Biochemist: The target is a Fis family transcriptional regulator from Burkholderiaceae, possibly just one domain of it: MLLPLPASSAREVSLANHLTFAACKRDGSAHLVNELIRLVYVTFYVQEAGYGETDLIVYSRAEAALERCLGRAESGGVWQIEPQDAGLFEEILRQADRQLERAPCHRLFEARERVERFARSSRQSPLPSLTPED

The starting binder is a nanobody, numbered sequentially along its chain: QVQLVESGGGLVQVGGSLRLSCVVSGSVSFFLFIGWYRQAPGKRREMVADIFLSGFKKYAGSVKGRFTISRDNAKKTSYLQMNNVKPEDTGVYYCRLLSSGDYWGQGTQVTVSS

In silico complex, binder last:
């Protein structure tokens, strides 16, 4: 039988995720934004593997919000997520927490590996397009 | 530890083409954003082209339709293809990487001659 992470390990991962998001709301950094985008993609890949129910457009909007954040950091050195975008990440964090409780741990590890492979590729994002026809 | 090295600069005639390369060395797992900037003599450094992790590209209005940014993440390399160059394109071109830090290259000179 394939099992989720032990509860203590799942709580540690959940806490790290929530602290990363909280820091990005106040005063982020290149490192923290990098960790937050990893969370978005990991959560998406675990859902793609059958563990999750978040509307896929939420992931695409979160990606776009982080791209806007990078654009502001580019011009002004501010790494903060905008308040109007916070709800997207809160929904993704709730999904990630459900995955930590329910998904077999090997699915979590596989999703992390898929994110690293995507990041090293020259391919476009696996997330749904935000253009009209959605 | 992370270093960015631009190459491919030089003298190019008006209307000509040039391809710049930026090679990233060091331990970097993500390229959140890679971009090209330029600085003409007596002017401030300005954005030329950006490419985000998603593959979305952004260009300065003055180069749109003439320049193309691309990347090869397996080679840790970004390219700026400069077509139909104009005298105002003269300057030092820098690549920039946003990852776990904010990194800049040393620059490569592009000079457009008539």
């Amino acid at each position: 039988m394939l099992l989720p992470l032990p509860a203590s390990s799942a709580r540690e991962v959940s806490l790290a995720n929530h602290l990363t998001f909280a820091a990005c709301k106040r005063d982020g950094s290149a490192h923290l934004v990098n960790e937050l985008i990893r969370l978005v993609y990991v959560t998406f890949y675990v859902q793609e593997a059958g563990y999750g129910e978040t509307d896929l457009i939420v992931y695409s909007r979160a990606e776009a919000a982080l791209e806007r954040c990078l654009g502001r950091a580019e011009s002004g050195g501010v790494w903060q997520i905008e308040p109007q975008d916070a709800g997207l990440f809160e929904e993704i964090l709730r999904q990630a927490d459900r995955q930590l409780e329910r998904a077999p741990c090997h699915r979590l590890f596989e999703a992390r590996e898929r994110v690293e492979r995507f990041a090293r590729s020259s391919r476009q994002s696996p997330l749904p397009s935000l253009t009209p026809e959605d | 530890q992370v270093q960015l090295v631009e190459s491919g600069g030089g003298l190019v005639q008006v209307g000509g083409s040039l391809r710049l390369s930026c090679v990233v060395s060091g331990s970097v797992s993500f390229f959140l954003f890679i971009g090209w900037y330029r600085q003409a003599p007596g002017k401030r450094r300005e954005m030329v082209a950006d490419i985000f992790l998603s593959g979305f590209k952004k260009y300065a209005g003055s180069v749109k339709g003439r320049f193309t940014i691309s990347r090869d993440n397996a080679k840790k390399t970004s390219y700026l293809q400069m077509n139909n160059v104009k005298p105002e394109d003269t300057g030092v071109y820098y690549c920039r990487l946003l990852s776990s830090g904010d990194y800049w290259g040393q620059g490569t000179q592009v000079t457009v001659s008539s």

Where do they meet?

Structural biologist: On a mostly helical surface, where the target's hydrophobic I37, Y41 and L70 lie near its acidic E63, E67 and E74, with a loop from S121 to S125 alongside. The binder uses CDR1, CDR2, a little CDR3 and some framework. Every structure and binding effect here is inferred by computation, not observed. Each design builds on the best so far, the incumbent.

Biochemist: Does S29F/F52D do anything to binding at all?

Structural biologist: Yes, it's predicted to weaken it greatly. The binder's S29, in CDR1, only grazes target R38 and E116, while its F52, in CDR2, rests against target E67 and L70. The variant has no reliable placement. Swapping that ring for a negative charge beside a glutamate looks unfavorable, but the two changes can't be separated.

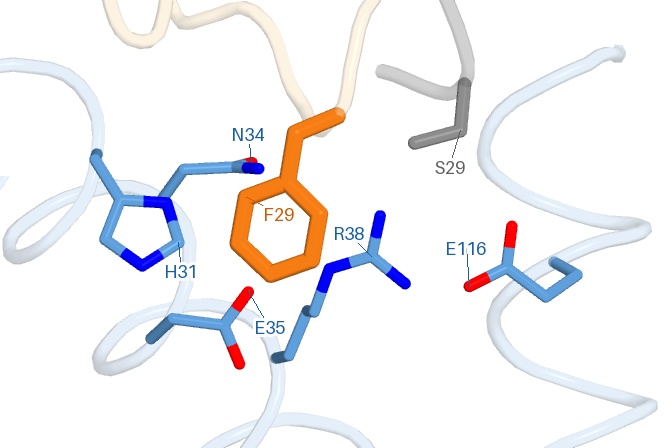
S29F overlaid on the incumbent's pose near target R38 and E116, with the old side chain gray, the new one orange and target residues blue. Throughout, dashed lines are the polar contacts of just the one model drawn; the text goes by what most predictions agree on, which may be fewer bonds.

Biochemist: Does F33L/S54I sacrifice binding strength?

Structural biologist: Yes, a great deal, by prediction. The binder's F33, in CDR1, leans on target E74. Its S54, in CDR2, touches target E63, hydrogen-bonds to E67 and pairs backbone to backbone with S125. Isoleucine has no hydroxyl and leucine no ring, and either loss might explain why no dependable pose emerges.

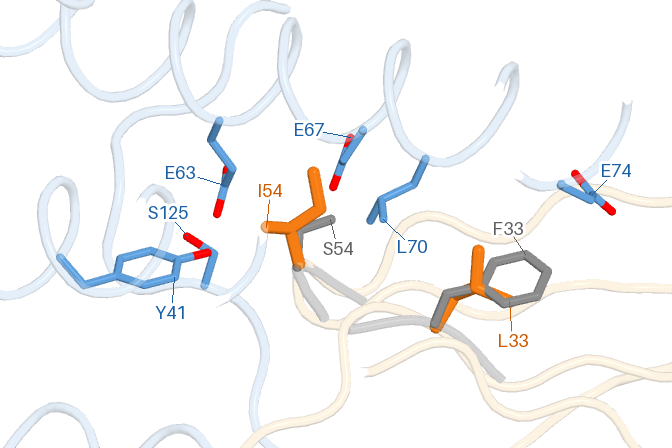
F33L/S54I overlaid on the incumbent's pose, with target E63, E67, E74 and S125.

Biochemist: What's your verdict on S99A/G101N: a help, a hindrance or neither?

Structural biologist: A predicted hindrance. Both CDR3 residues merely brush the target around A30, yet the variant's placement becomes uncertain. Such faint contacts don't explain it.

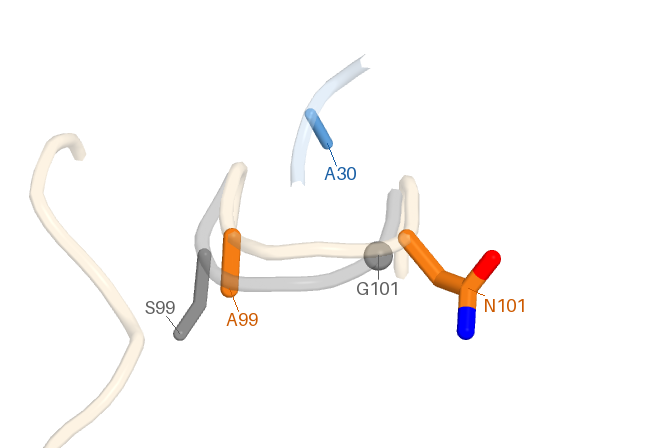
S99A/G101N overlaid on the incumbent's pose beside target A30.

Biochemist: Does F31I/K58N affect binding?

Structural biologist: Yes, it's expected to weaken it. The binder's F31, in CDR1, has no consistent target contact, but its K58, in CDR2, forms a salt bridge with target E74. Neutral asparagine can't replace that charge, which may contribute, though the new pose is too uncertain to tell.

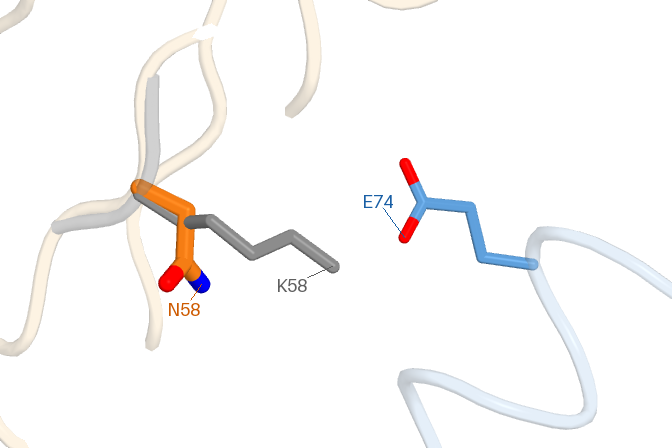
K58N overlaid on the incumbent's pose beside target E74.

Biochemist: Does F33W cost binding strength?

Structural biologist: Yes, the predicted loss is large. The binder's phenylalanine lies against target E74, and with tryptophan there the complex doesn't settle convincingly. Perhaps the larger ring is hard to accommodate among its present neighbors.

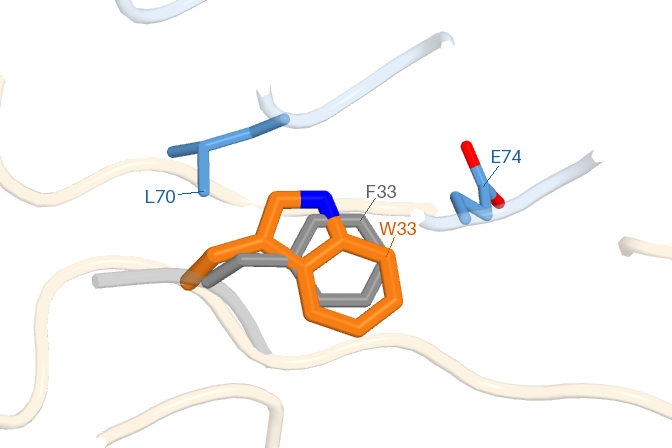
F33W overlaid on the incumbent's pose, with target L70 and E74.

Biochemist: Is F52L/S54D a help, a hindrance or neither?

Structural biologist: A major hindrance in the prediction, with no trustworthy pose. Leucine removes the flat ring lying on target E67 and L70, while aspartate brings a negative charge toward target E63 and E67. Repulsion is plausible, but either change could be responsible.

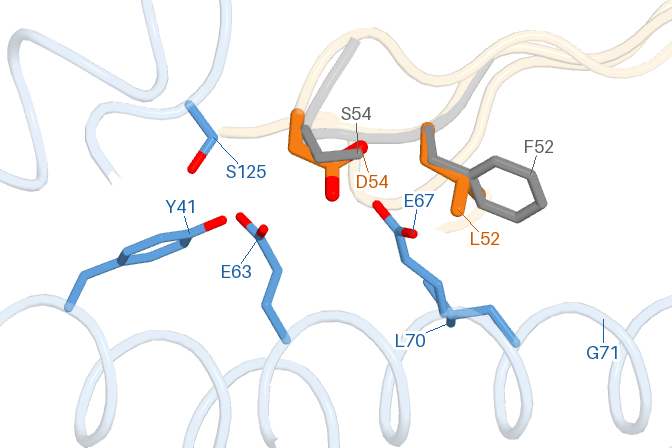
F52L/S54D overlaid on the incumbent's pose, with target E63, E67 and L70.

Biochemist: Does L32W/S54P make any difference?

Structural biologist: Yes, modelled binding is far weaker. The binder's L32, in CDR1, nestles against target V33, N34 and L70, where tryptophan may be too bulky. Proline at 54 gives up both the hydroxyl and the backbone NH. The resulting arrangement is too doubtful to say which matters.

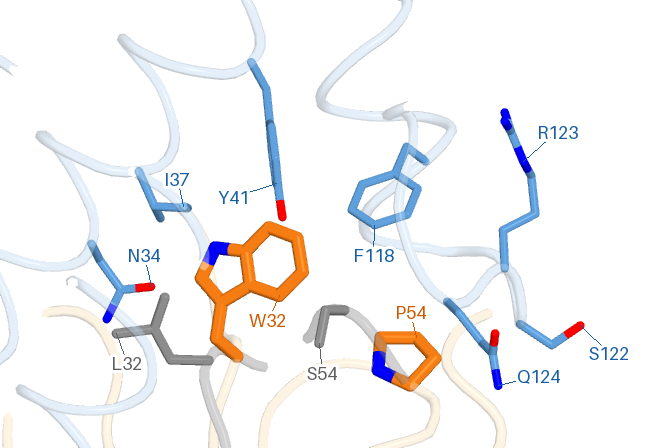
L32W/S54P with target N34, I37, Y41 and S122 to Q124.

Biochemist: Does L53F sacrifice binding strength?

Structural biologist: No, predicted strength improves greatly. Leucine at this CDR2 position touches target Y41, F118 and A119. Phenylalanine keeps Y41 and trades the other two for I37, E63, L66, E67 and L70. The broad ring seems to fill a hydrophobic hollow whose rim includes the carbon stems of the glutamates. Binder L32 also gains contact with target W79, and binder F56 with target E67. This becomes the incumbent.

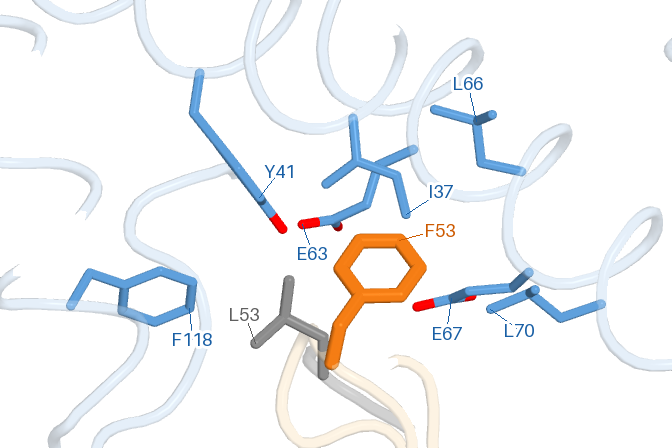
L53F among target I37, Y41, E63, L66, E67, L70 and F118.

Biochemist: What's your verdict on F52P/L98G?

Structural biologist: A severe hindrance, as computed. In the incumbent, binder F52 rests on target E67, and L98, in CDR3, on target W79. Both replacements remove hydrophobic surface and alter backbone flexibility, which could be why the binder finds no clear position.

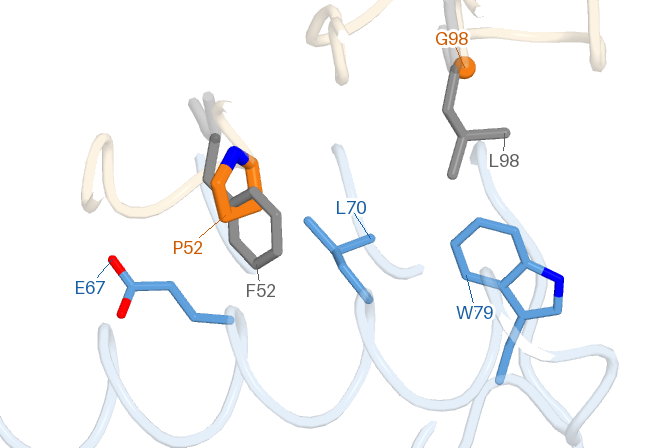
F52P/L98G overlaid on the incumbent's pose, with target E67, L70 and W79.

Biochemist: Does F53V/G55N do anything to binding?

Structural biologist: Yes, it's predicted to weaken it sharply, and the pose becomes unreliable. Valine is probably too short to span from target I37 to L70 as phenylalanine does. The binder's G55, in CDR2, only skims target Q124, but its replacement may share the blame.

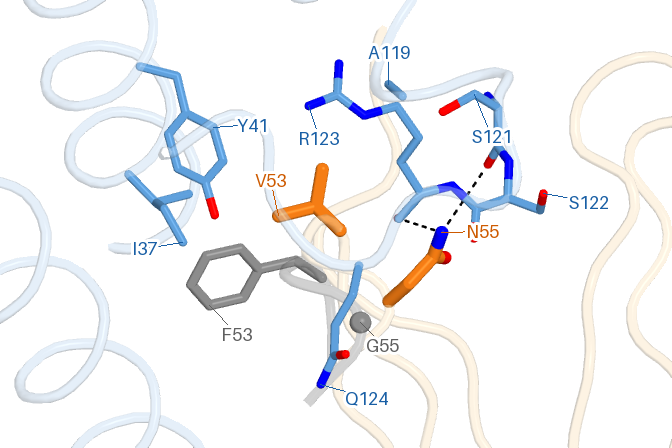
F53V/G55N with target I37, Y41, A119 and S121 to Q124.

Biochemist: Does G55K/Y59K give up binding strength?

Structural biologist: Yes, much of it, in the prediction. Binder G55 hardly reaches the target and Y59, also in CDR2, makes no lasting contact, so lost contacts don't explain the uncertain placement. Adding positive charge isn't enough, even at a site with several glutamates.

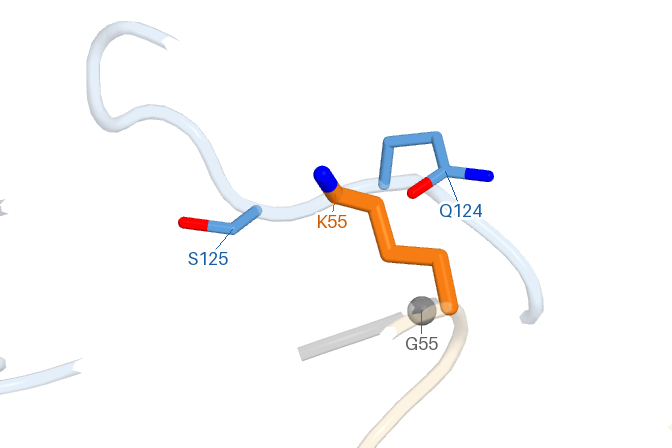
G55K overlaid on the incumbent's pose near target Q124 and S125.

Biochemist: Would you call S54T a help, a hindrance or neither?

Structural biologist: A hindrance, by prediction. Threonine keeps the contact with target E63, the hydrogen bond to E67 and the backbone pairing with S125, and presses more closely on those last two. Meanwhile binder F30, in CDR1, leaves target N34 and gains F118. The extra methyl may nudge the binder out of a snug fit, though the contacts show no clear cause.

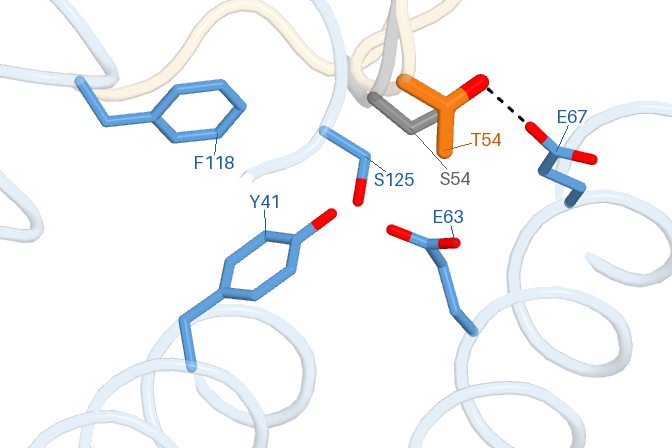
S54T with target Y41, E63, E67, F118 and S125.

Biochemist: Does F53V/S54G have any effect?

Structural biologist: Yes, expected binding drops steeply, and no credible pose remains. Valine shrinks the side chain reaching toward target I37, L66 and L70, and glycine removes the hydroxyl facing target E67. Both designs containing V53 fare badly, but neither isolates it.

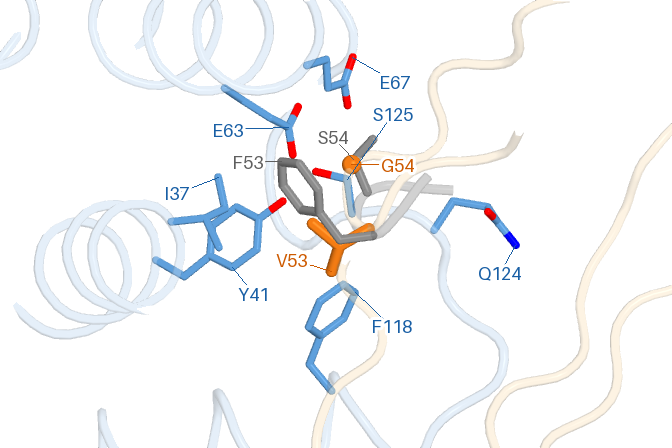
F53V/S54G with target I37, Y41, E63, E67 and S125.

Biochemist: Does G55V sacrifice binding strength?

Structural biologist: Yes, the computed loss is large, with no well-defined placement. This time the binder's glycine near target Q124 changes alone. CDR2 may need a backbone shape that suits glycine, or there may be no room for a side chain. Either would also fit the asparagine and lysine results.

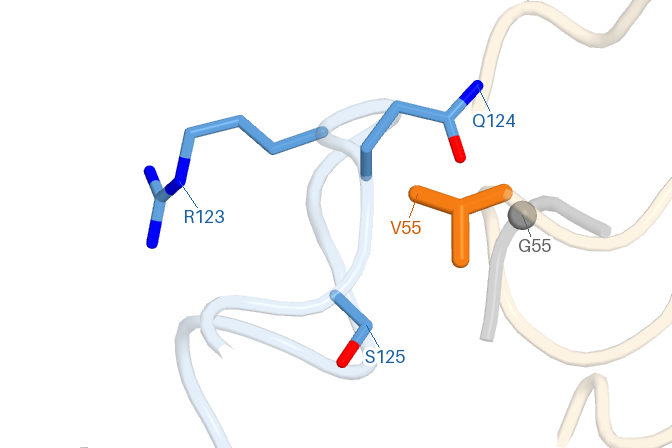
G55V overlaid on the incumbent's pose, with target R123, Q124 and S125.

Biochemist: And S100L: help, hindrance or neither?

Structural biologist: Neither, really, as predicted binding is about the same. Serine at this CDR3 position has no persistent target contact, and leucine reaches target H31. That peripheral touch seems to add little, so the incumbent stays.

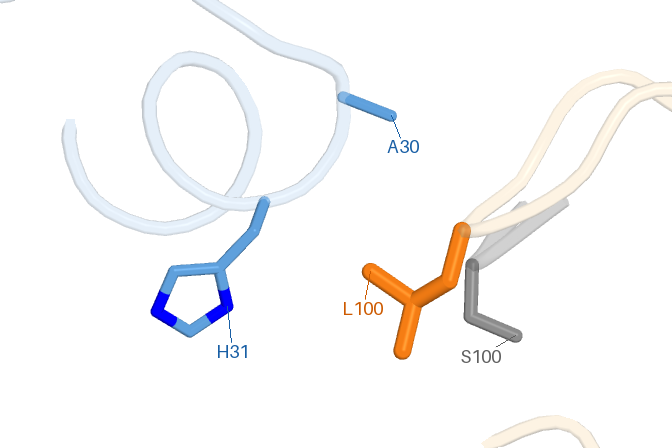
S100L beside target A30 and H31.

Biochemist: Does F33W/F52Y do anything to binding?

Structural biologist: Yes, it's predicted to strengthen it. Binder W33 lies against target E74 as phenylalanine does, and Y52 keeps target E67 while regaining L70. Around target E74, binder R96 in CDR3 gains a salt bridge, L98 gains contact, and the like charge of binder D50 is no longer close. That acid plausibly sits in better surroundings.

F33W alone fares badly in the starting design, so its effect seems to depend on Y52, F53 or both. Neither new change can take sole credit, and both carry forward in the new incumbent.

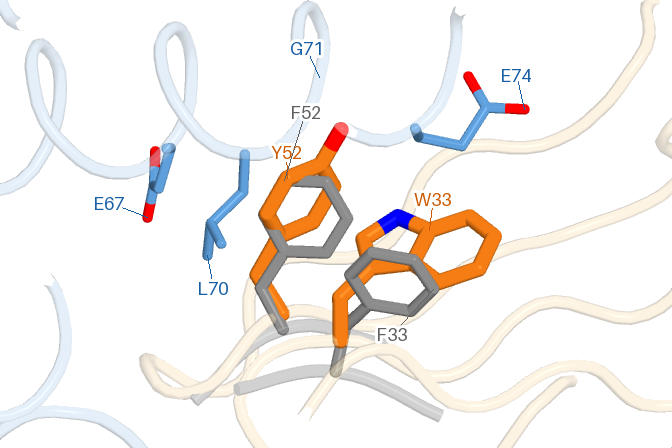
F33W/F52Y with target E67, L70, G71 and E74.

Biochemist: On that background, does S54T sacrifice binding strength?

Structural biologist: Yes, and the predicted loss is large. Threonine again keeps the bonds to target E67 and S125 while adding close contact with both. Binder S29 gains a hydrogen bond to target R38, and binder F30 reaches target I37. But binder L32 loses target W79, R96 loses its salt bridge to target E74, and binder D50 is back near that acid. The methyl may shift the whole interface, so keeping the local hydrogen bonds isn't sufficient.

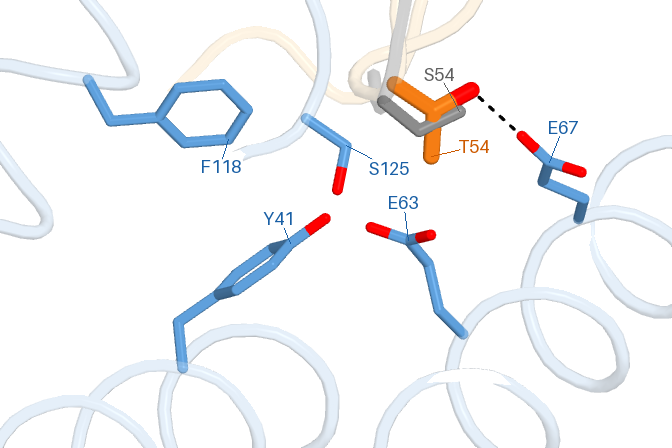
S54T in the W33/Y52/F53 background, with target Y41, E63, E67, F118 and S125.

Biochemist: Which design comes out best overall?

Structural biologist: The one carrying F33W/F52Y/L53F, with a confidently modelled interface and predicted binding far better than at the start: QVQLVESGGGLVQVGGSLRLSCVVSGSVSFFLWIGWYRQAPGKRREMVADIYFSGFKKYAGSVKGRFTISRDNAKKTSYLQMNNVKPEDTGVYYCRLLSSGDYWGQGTQVTVSS

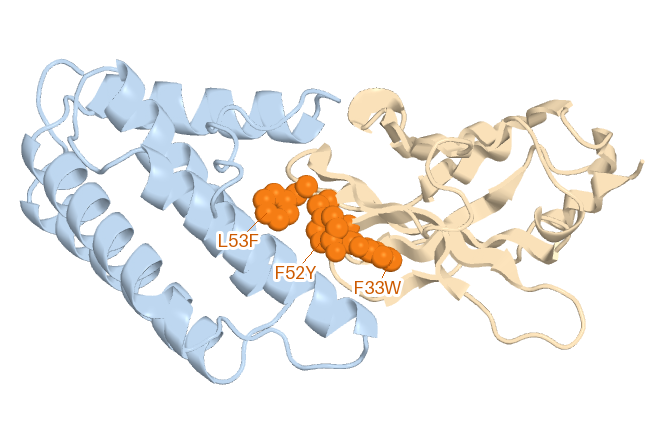
The whole final complex, with the target pale blue, the binder pale orange and the side chains that differ from the start as orange spheres.

Biochemist: So what does this target want from a binder?

Structural biologist: The predictions favor a CDR2 with phenylalanine at 53, filling the space among target I37, Y41, L66 and L70. Beside it they favor an aromatic ring at 52 over target E67 and L70, a small serine at 54 bonding to target E67 and S125, and glycine at 55.

Around target E74, they favor binder W33 in the company of Y52 and F53, a positive charge from R96, and a hydrogen bond from framework Y37. Binder L32 supplies hydrophobic contact with target L70 and W79, while framework R71, N73 and A74 hydrogen-bond along the target's A119 to R123 stretch, though those framework positions are never varied.

They argue against even one extra methyl at 54 and against a side chain at 55. Less certainly, since those changes come in pairs, they discourage shrinking the rings at 52 and 53 or pointing acids at the target's glutamates.